# Mutating a minibinder against a PemK family protein

Target, a PemK family protein from Natrialbaceae: MASDLERCDVCYGDDPFKGADYSRPWVLISNESQPFQGDQYIALALTTRTWHDGFVRIPDDAWVEGGTPKSSSIVPWSVETIDANDIEFRQGRLETALVDETVATLTEYVS

Starting binder, 89 residues: MSLRELFEEEADRVRRFFRTGLYRPFRDRLSPRNREAMDELAREVREADGLGEEERYRRIGEALRRFLRRVPDAKEVIRKFFRIVFGDY

Computed backbone of the complex, before any changes:
């Protein structure tokens, strides 16, 4: 995989607690200022679940490229550092405005 | 949900897999044999786009069944395909 992944890309990759058998989509939220960007990324999980009001729904028109076969939301508290070697492929890209909104929500939980 | 509605939903998710561009990076990691089977499924799904709704769903269902039979060493390919297209996370 070329090192062309960047913030707002959605990638299919391992769940750090569960390994390759439980891969899922992750949206990358880190930028070039992160130490080791390109070797690892800060990311948030996507979910198909709808039971929590805090999930940030992804409308169809928020996909700049690609998407997911099932409608999904971003879980704004599901922060993980993902090793580039655990990313299988990029499956799409989200609009910056949606990612910025989600990061603002995450910041509310940690500030 | 009726059986017809369930069948239509499955066919639509298979269509979305190929229309969202997910198949290209997925297929590029497959063996040549499994890649050929995936490309045939993609072709059959695209050919179904020109048909009436009922015939489209029937043809996609048949194409998926043919795909599953053509991937003989491919428990992991089938599992991963199903997780991407139909799975919850």
């Amino acid at each position: 995989m070329a090192s062309d992944l960047e913030r707002c890309d959605v990638c299919y990759g391992d769940d750090p607690f569960k390994g390759a058998d439980y891969s899922r989509p992750w949206v990358l939220i880190s930028n070039e200022s992160q130490p080791f960007q390109g070797d690892q990324y800060i990311a948030l999980a996507l979910t198909t679940r709808t039971w929590h009001d805090g999930f940030v729904r992804i409308p169809d028109d928020a996909w700049v490229e690609g998407g997911t076969p099932k409608s999904s939301s971003i879980v704004p508290w599901s922060v993980e550092t993902i090793d580039a070697n655990d990313i299988e492929f990029r499956q799409g890209r989200l609009e910056t405005a949606l990612v910025d909104e989600t990061v603002a929500t995450l910041t509310e939980y940690v500030s | 949900m009726s059986l017809r509605e369930l069948f239509e939903e499955e066919a639509d998710r298979v269509r979305r897999f190929f229309r969202t561009g997910l198949y290209r990076p997925f297929r590029d990691r497959l063996s040549p044999r499994n890649r050929e089977a995936m490309d045939e499924l993609a072709r059959e799904v695209r050919e179904a786009d020109g048909l009436g709704e009922e015939e489209r769903y029937r043809r996609i269902g048949e194409a998926l069944r043919r795909f599953l039979r053509r991937v003989p060493d491919a428990k992991e390919v089938i599992r991963k395909f199903f997780r991407i297209v139909f799975g919850d996370y």

The modelled site spanned the target's strand residues Tyr12, Ser23 to Pro25, Leu46, Thr47, Glu88, Phe89 and Gln91, along with neighbouring loops. The binder's first helix lay along the target's Gly67 to Lys70 loop, its second and fifth helices reached the strands, and its tail ended beside target Thr48.

All structures and outcomes here came from computation, and none was measured in an experiment. Each variant was built on the current lead, initially the starting binder, and compared with it. Mutations always refer to binder residues.

## Arg83Asn

Arg83, in the fifth helix, lay against target Asp21 and Tyr22 and hydrogen-bonded to the Asp21 backbone. With asparagine, predicted binding was about the same, and the lead was kept. Asn83 only grazed target Tyr12, but new contacts, including binder Arg79 against target Asp21, may have offset the loss.

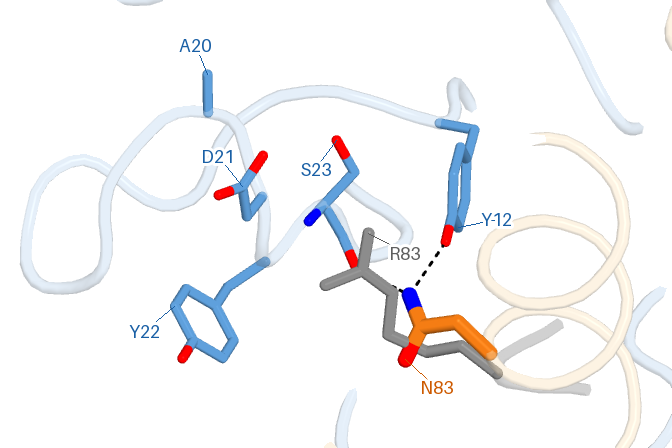
Arg83Asn near target Tyr12, Asp21 and Tyr22, with the old side chain gray, the new one orange and target residues blue. Here and below, any dashes link polar atoms that lie close in one sampled model; only those that persist from model to model count as bonds in the text.

## Arg83Gln

The same arginine beside target Asp21 and Tyr22 was changed to glutamine. Predicted affinity was higher, and this variant became the current lead. Gln83 rested against target Tyr12 and hydrogen-bonded to the Ser23 backbone. One methylene longer than asparagine, it probably placed its amide where the shorter side chain could not.

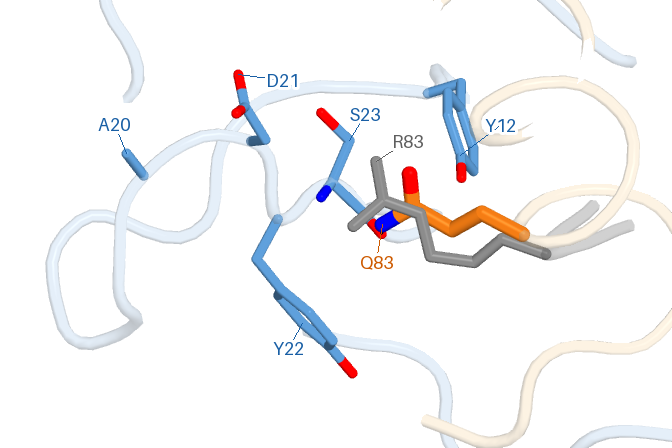
Arg83Gln with target Tyr12, Asp21, Tyr22 and Ser23.

## Leu22Arg + Tyr89Trp

Leu22, in the second helix, touched target Pro69, Phe89 and Gln91. The terminal Tyr89 nestled among target Arg24, Pro25, Leu46, Thr47 and Thr48 and hydrogen-bonded to Ser72. The variant was expected to be a far weaker binder. It could not be placed reliably; either a charge on a nonpolar patch or an oversized terminal ring could have been responsible.

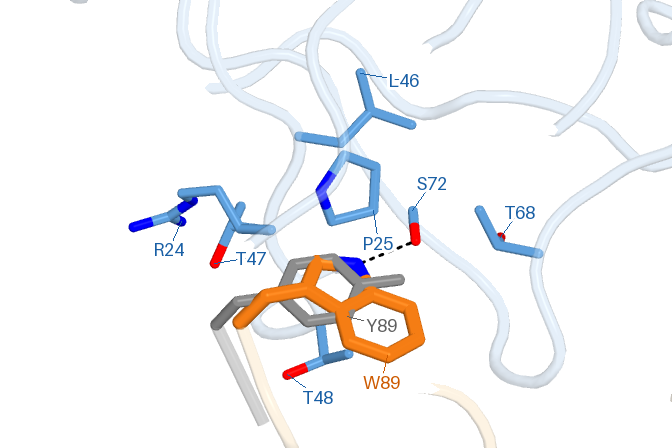
Tyr89Trp with target Arg24, Pro25, Thr48 and Ser72.

## Arg29Glu

Arg29, in the second helix, formed a salt bridge with target Glu88. Reversing its charge made predicted binding weaker. The resulting complex was uncertain, though repulsion between the two glutamates was a plausible cause.

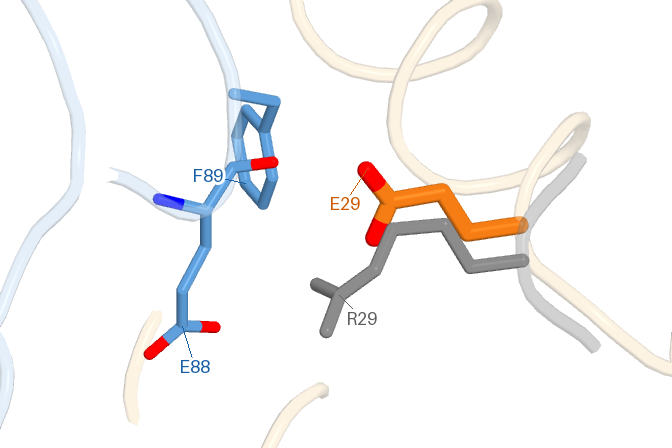
Arg29Glu beside target Glu88 and Phe89.

## Arg16Tyr

Arg16, in the first helix, leaned on target Pro69. The tyrosine variant was predicted to bind worse, and no dependable binding mode emerged. A rigid ring may have followed this loop less easily than arginine's flexible, charged chain.

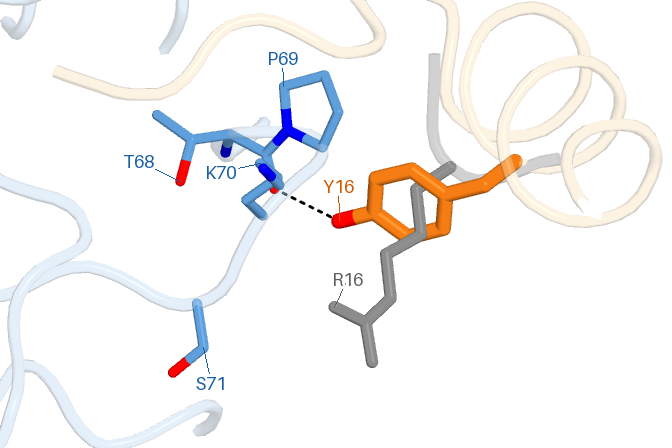
Arg16Tyr near target Thr68, Pro69 and Lys70.

## Ile84Trp

Ile84, in the fifth helix, contacted target Tyr12 and Phe89. Tryptophan left predicted affinity essentially unchanged and was not adopted. It additionally reached target Pro69, but binder Arg16 and Leu22 lost touch with that proline, suggesting that the bulky ring displaced about as much as it added.

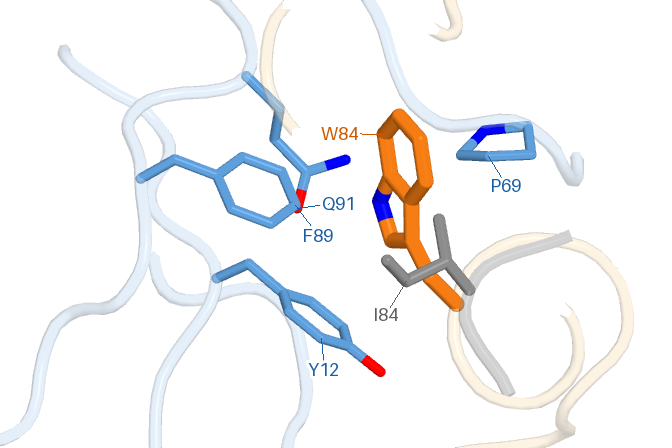
Ile84Trp among target Tyr12, Pro69, Phe89 and Gln91.

## Tyr89Ile

Besides fitting between target Arg24, Pro25 and Leu46 to Thr48, Tyr89 hydrogen-bonded to Ser72 and, through its backbone, to Thr47 and Thr48. With isoleucine, predicted binding was much weaker. The binder's position became unclear, probably because isoleucine supplied neither the flat ring nor the hydroxyl that had anchored the tail.

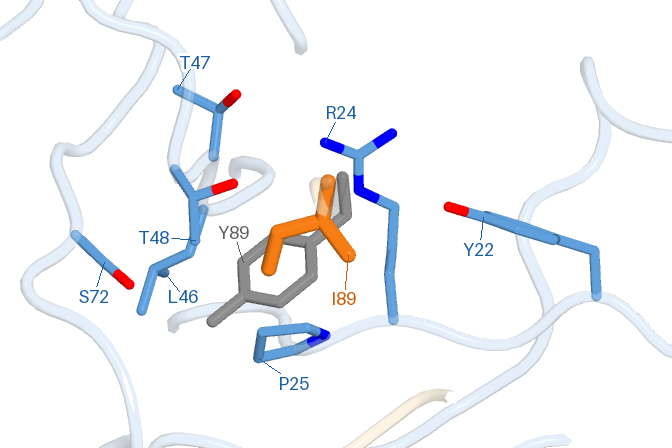
Tyr89Ile with target Arg24, Pro25, Thr48 and Ser72.

## Arg16Trp + Ile84Val

Arg16 rested on target Pro69, and Ile84 on target Tyr12 and Phe89. This pair was expected to give a weaker binder. Without a trustworthy structure, the cause stayed open: another ring at 16 may have fitted poorly, or valine may have underfilled the space at 84.

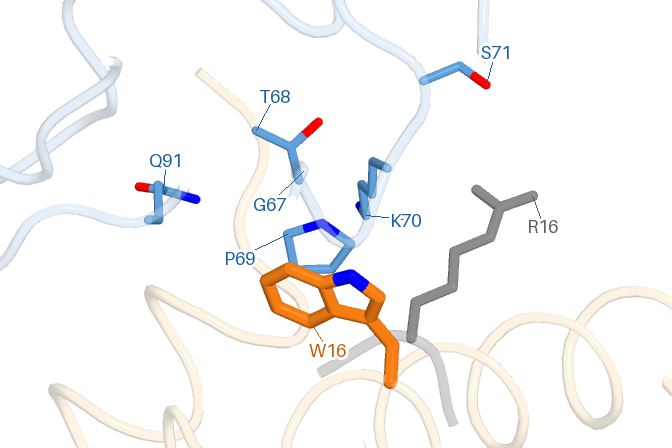
Arg16Trp near target Gly67, Pro69 and Lys70.

## Arg16Trp + Asp88Thr

Here the Pro69 contact at binder position 16 was altered together with Asp88, a tail residue that hydrogen-bonded to target Tyr22 and Thr48 and paired with Lys70. Predicted affinity fell sharply, and the arrangement of the chains was unresolved. Threonine could not keep the salt bridge, which may have added to any cost of the tryptophan.

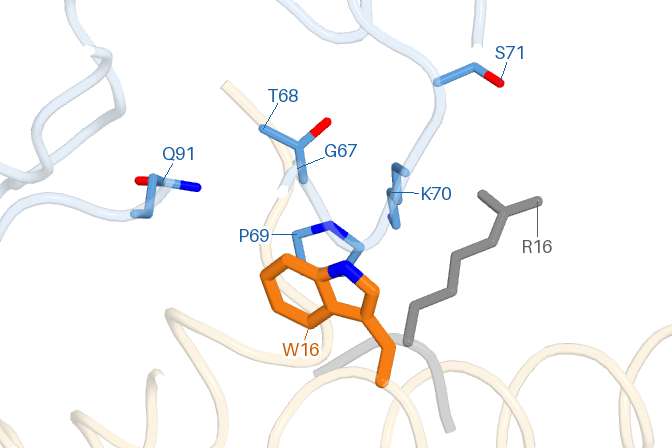
Arg16Trp beside target Thr68 to Ser71.

## Arg16Tyr + Phe26Val

Arg16 lay on target Pro69, while Phe26, in the second helix, only brushed target Phe89. The variant was predicted to bind far worse, with no credible docking. Since Arg16Tyr alone had cost less, Phe26 may have mattered beyond its light contact, perhaps by supporting the binder's own helices.

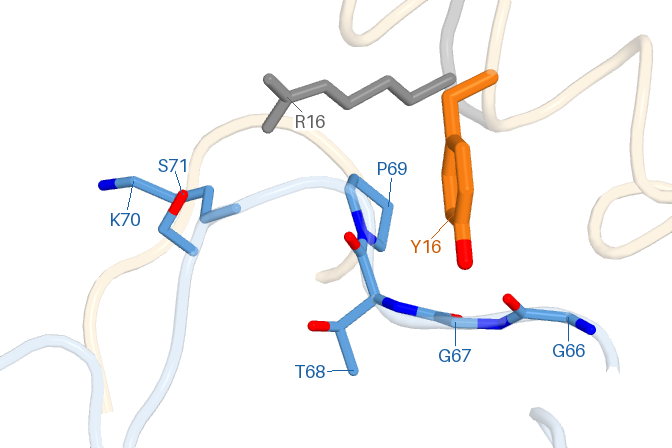
Arg16Tyr along the target loop from Gly66 to Ser71.

## Val85Ile + Tyr89Leu

Val85, in the fifth helix, skimmed target Pro69, and Tyr89 held the tail against target Arg24, Thr48 and their neighbours. Predicted binding was far weaker. No reliable complex was obtained. The result resembled Tyr89Ile, pointing to the missing tyrosine, although Val85Ile was never tested alone.

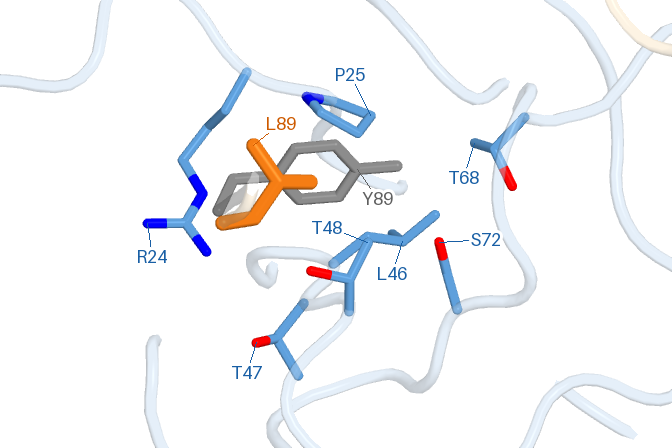
Tyr89Leu with target Arg24, Pro25, Thr48 and Ser72.

## Thr20Ala + Ile84Phe

Thr20, in the first helix, touched target Gly66 and Gly67, while Ile84 met target Tyr12 and Phe89. The variant was expected to be a much stronger binder and became the current lead.

Phe84 kept both aromatic partners and added target Pro69 and Gln91. Ala20 still touched target Gly66, and binder Leu22 gained Gly67 and Thr68, although Arg29 lost its salt bridge. Phenylalanine may have filled the space without tryptophan's crowding, while alanine let the loop settle closer. Neither mutation was tested separately.

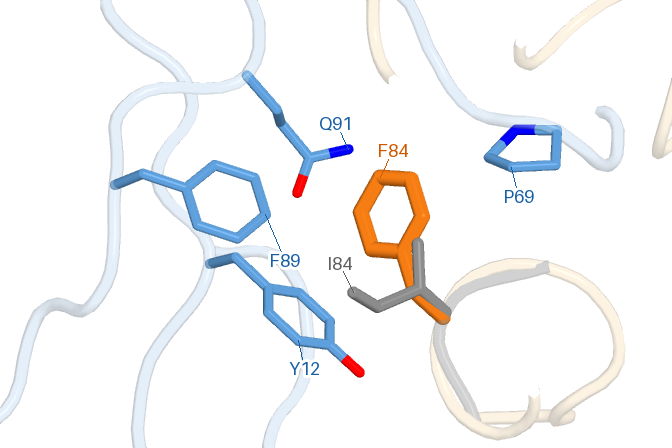
Ile84Phe among target Tyr12, Pro69, Phe89 and Gln91.

## Leu22Phe + Asp88Asn

Leu22 now covered target Gly66 to Pro69 and Gln91, and Asp88 bonded to target Thr48 and Lys70. Predicted affinity was much lower. Phe22 lost target Gln91, and binder Arg16 and Ala20 came away from the loop. Asn88 hydrogen-bonded to both former partners but formed no salt bridge. Crowding, loss of charge or both could explain the drop.

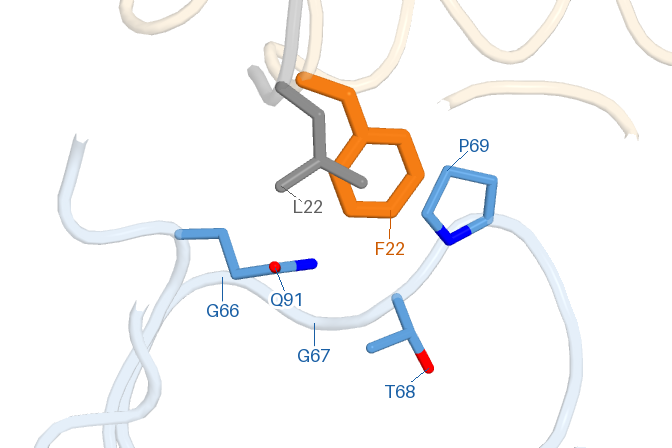
Leu22Phe against target Gly66 to Pro69 and Gln91.

## Leu22Val + Phe26Gln

Leu22 spanned the target's Gly66 to Pro69 loop and Gln91, and Phe26 lay against target Phe89. This variant was predicted to bind much worse. Its placement was too uncertain to read, but a shorter side chain at 22 and a polar one at 26 plausibly eroded the nonpolar face of the second helix.

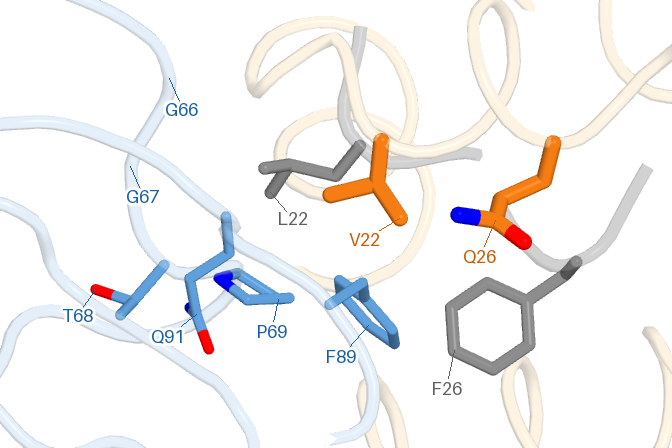
Leu22Val + Phe26Gln laid onto the earlier design's pose, with target Gly66 to Pro69, Phe89 and Gln91.

## Glu9Tyr + Leu22Thr

Glu9, in the first helix, hardly reached target Lys70, whereas Leu22 bridged the same loop and Gln91. Predicted binding weakened greatly. Neither new residue held a lasting contact, and binder Arg13 lost target Pro69 and Lys70. Threonine was probably too short and polar to replace leucine, though Glu9Tyr may have contributed.

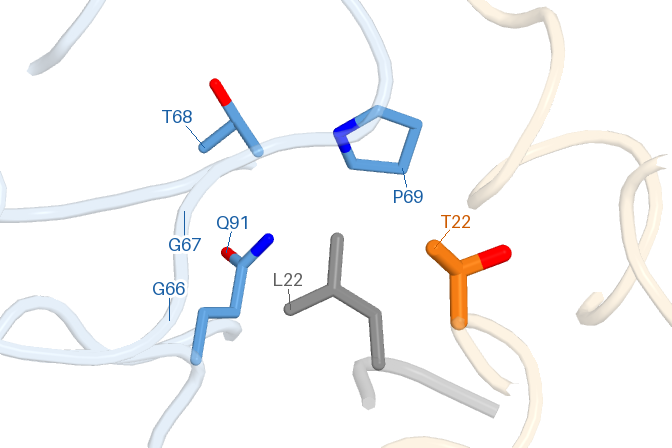
Leu22Thr near target Gly66 to Pro69 and Gln91.

## Arg29Leu

In the current lead, Arg29 made only glancing contact with target Glu88. The leucine variant was expected to be a weaker binder. Leu29 did settle against target Glu88 and Phe89, but binder Lys80 lost its bonds to target Ser23 and Glu88, and Gln83 its hydrogen bond to Tyr12. The added packing apparently did not repay those polar losses.

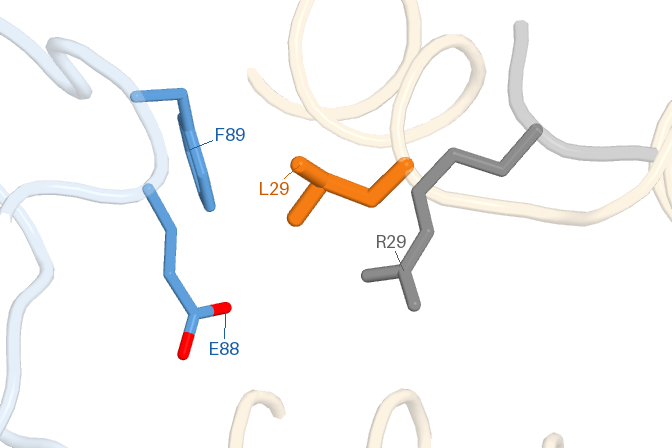
Arg29Leu beside target Glu88 and Phe89.

## Pro72Ala

Pro72 sat in a binder loop, with no persistent target contact. With alanine, predicted affinity rose, and the variant became the current lead. Ala72 also stayed clear of the target, so the contacts did not explain the gain.

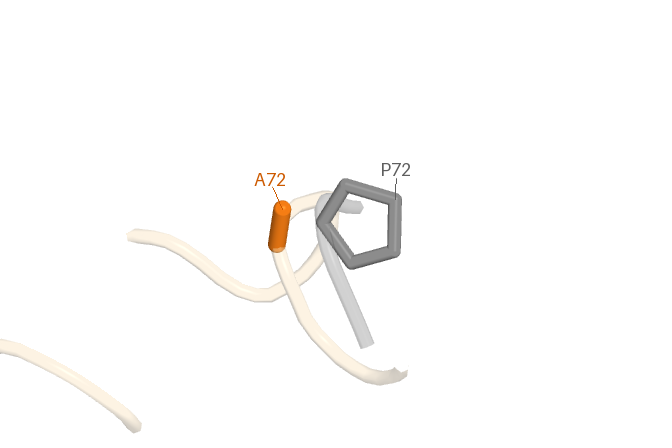
Pro72Ala, with no target residue close enough to draw.

## Leu6Glu

Leu6, in the first helix, lay outside the interface. Predicted binding hardly changed, and the lead was retained. Glu6 found no target partner either, and binder Arg79 lost its hydrogen bond to the target Asp21 backbone at no evident cost.

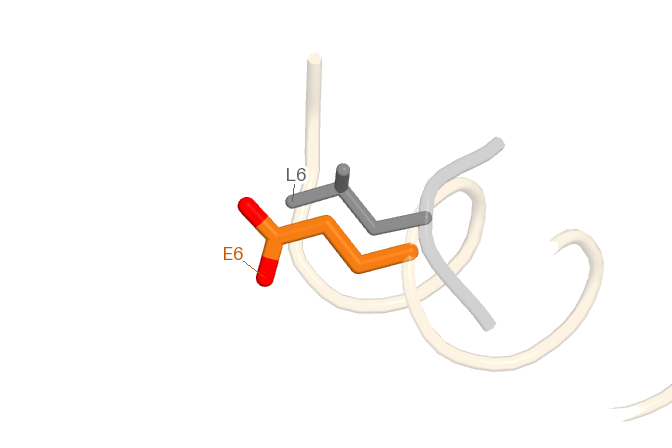
Leu6Glu, too far from the target for any of its residues to appear.

## Asp12Leu + Asp28Pro

Neither Asp12, in the first helix, nor Asp28, in the second, consistently touched the target. The variant was predicted to bind far worse. Both replacements stayed off the interface, but binder Glu76 approached the like-charged target Asp21, and Arg79 lost its bond there. Proline may have distorted the second helix, although the two mutations were not separated.

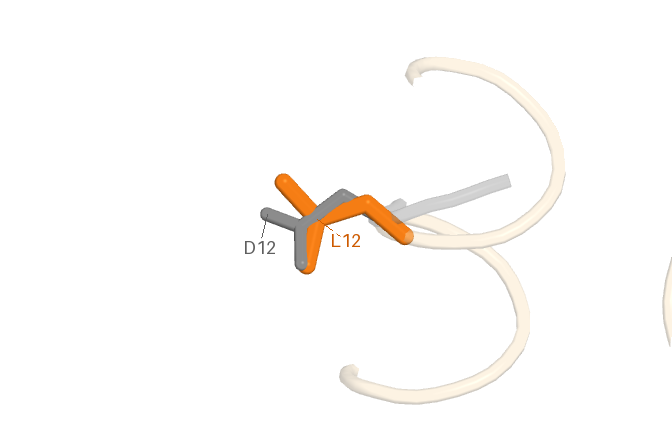
Asp12Leu, with no target residue within drawing range.

## The resulting design

The best design carried Thr20Ala + Pro72Ala + Arg83Gln + Ile84Phe. It was expected to be a far stronger binder than the start, and its interface was modelled with confidence.

Final sequence: MSLRELFEEEADRVRRFFRAGLYRPFRDRLSPRNREAMDELAREVREADGLGEEERYRRIGEALRRFLRRVADAKEVIRKFFQFVFGDY

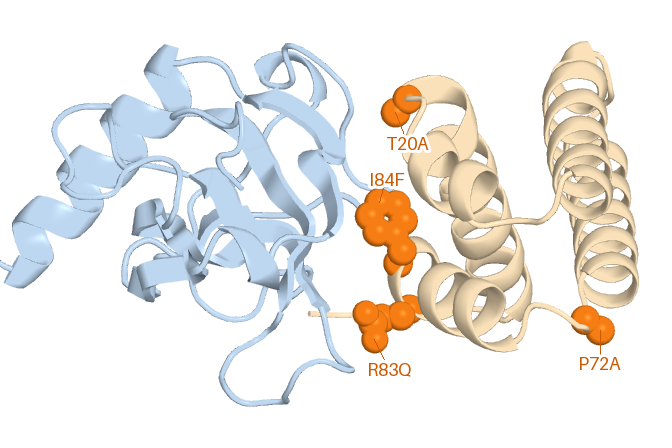
The whole final complex, with the target pale blue, the binder pale orange and side chains that differ from the start as orange spheres.

## What this target wants from a binder

The predictions favored a closely fitted nonpolar centre. Binder Phe84 sat among target Tyr12, Pro69, Phe89 and Gln91, with Leu22 and a small Ala20 along the glycine-containing loop and Phe26 on target Phe89. Every variant replacing Leu22 or Phe26 had lower predicted affinity, though each carried two mutations.

Around that centre, they favored polar side chains with the right reach and charge. These were Gln83 for target Tyr12 and the Asp21 and Ser23 backbone, Lys80 for target Glu88, and Arg16 for target Pro69 and Asp60. At the tail, they favored Asp88 opposite target Lys70, and Tyr89, whose ring and hydroxyl suited the site between target Arg24, Thr48 and Ser72.

The predictions argued against aromatic rings at binder position 16, glutamate or leucine at 29, aliphatic replacements for Tyr89 and, more tentatively, proline at 28. Extra contacts at one residue were not enough when neighbours lost theirs, and positions away from the interface still mattered, as the preference for Ala72 showed.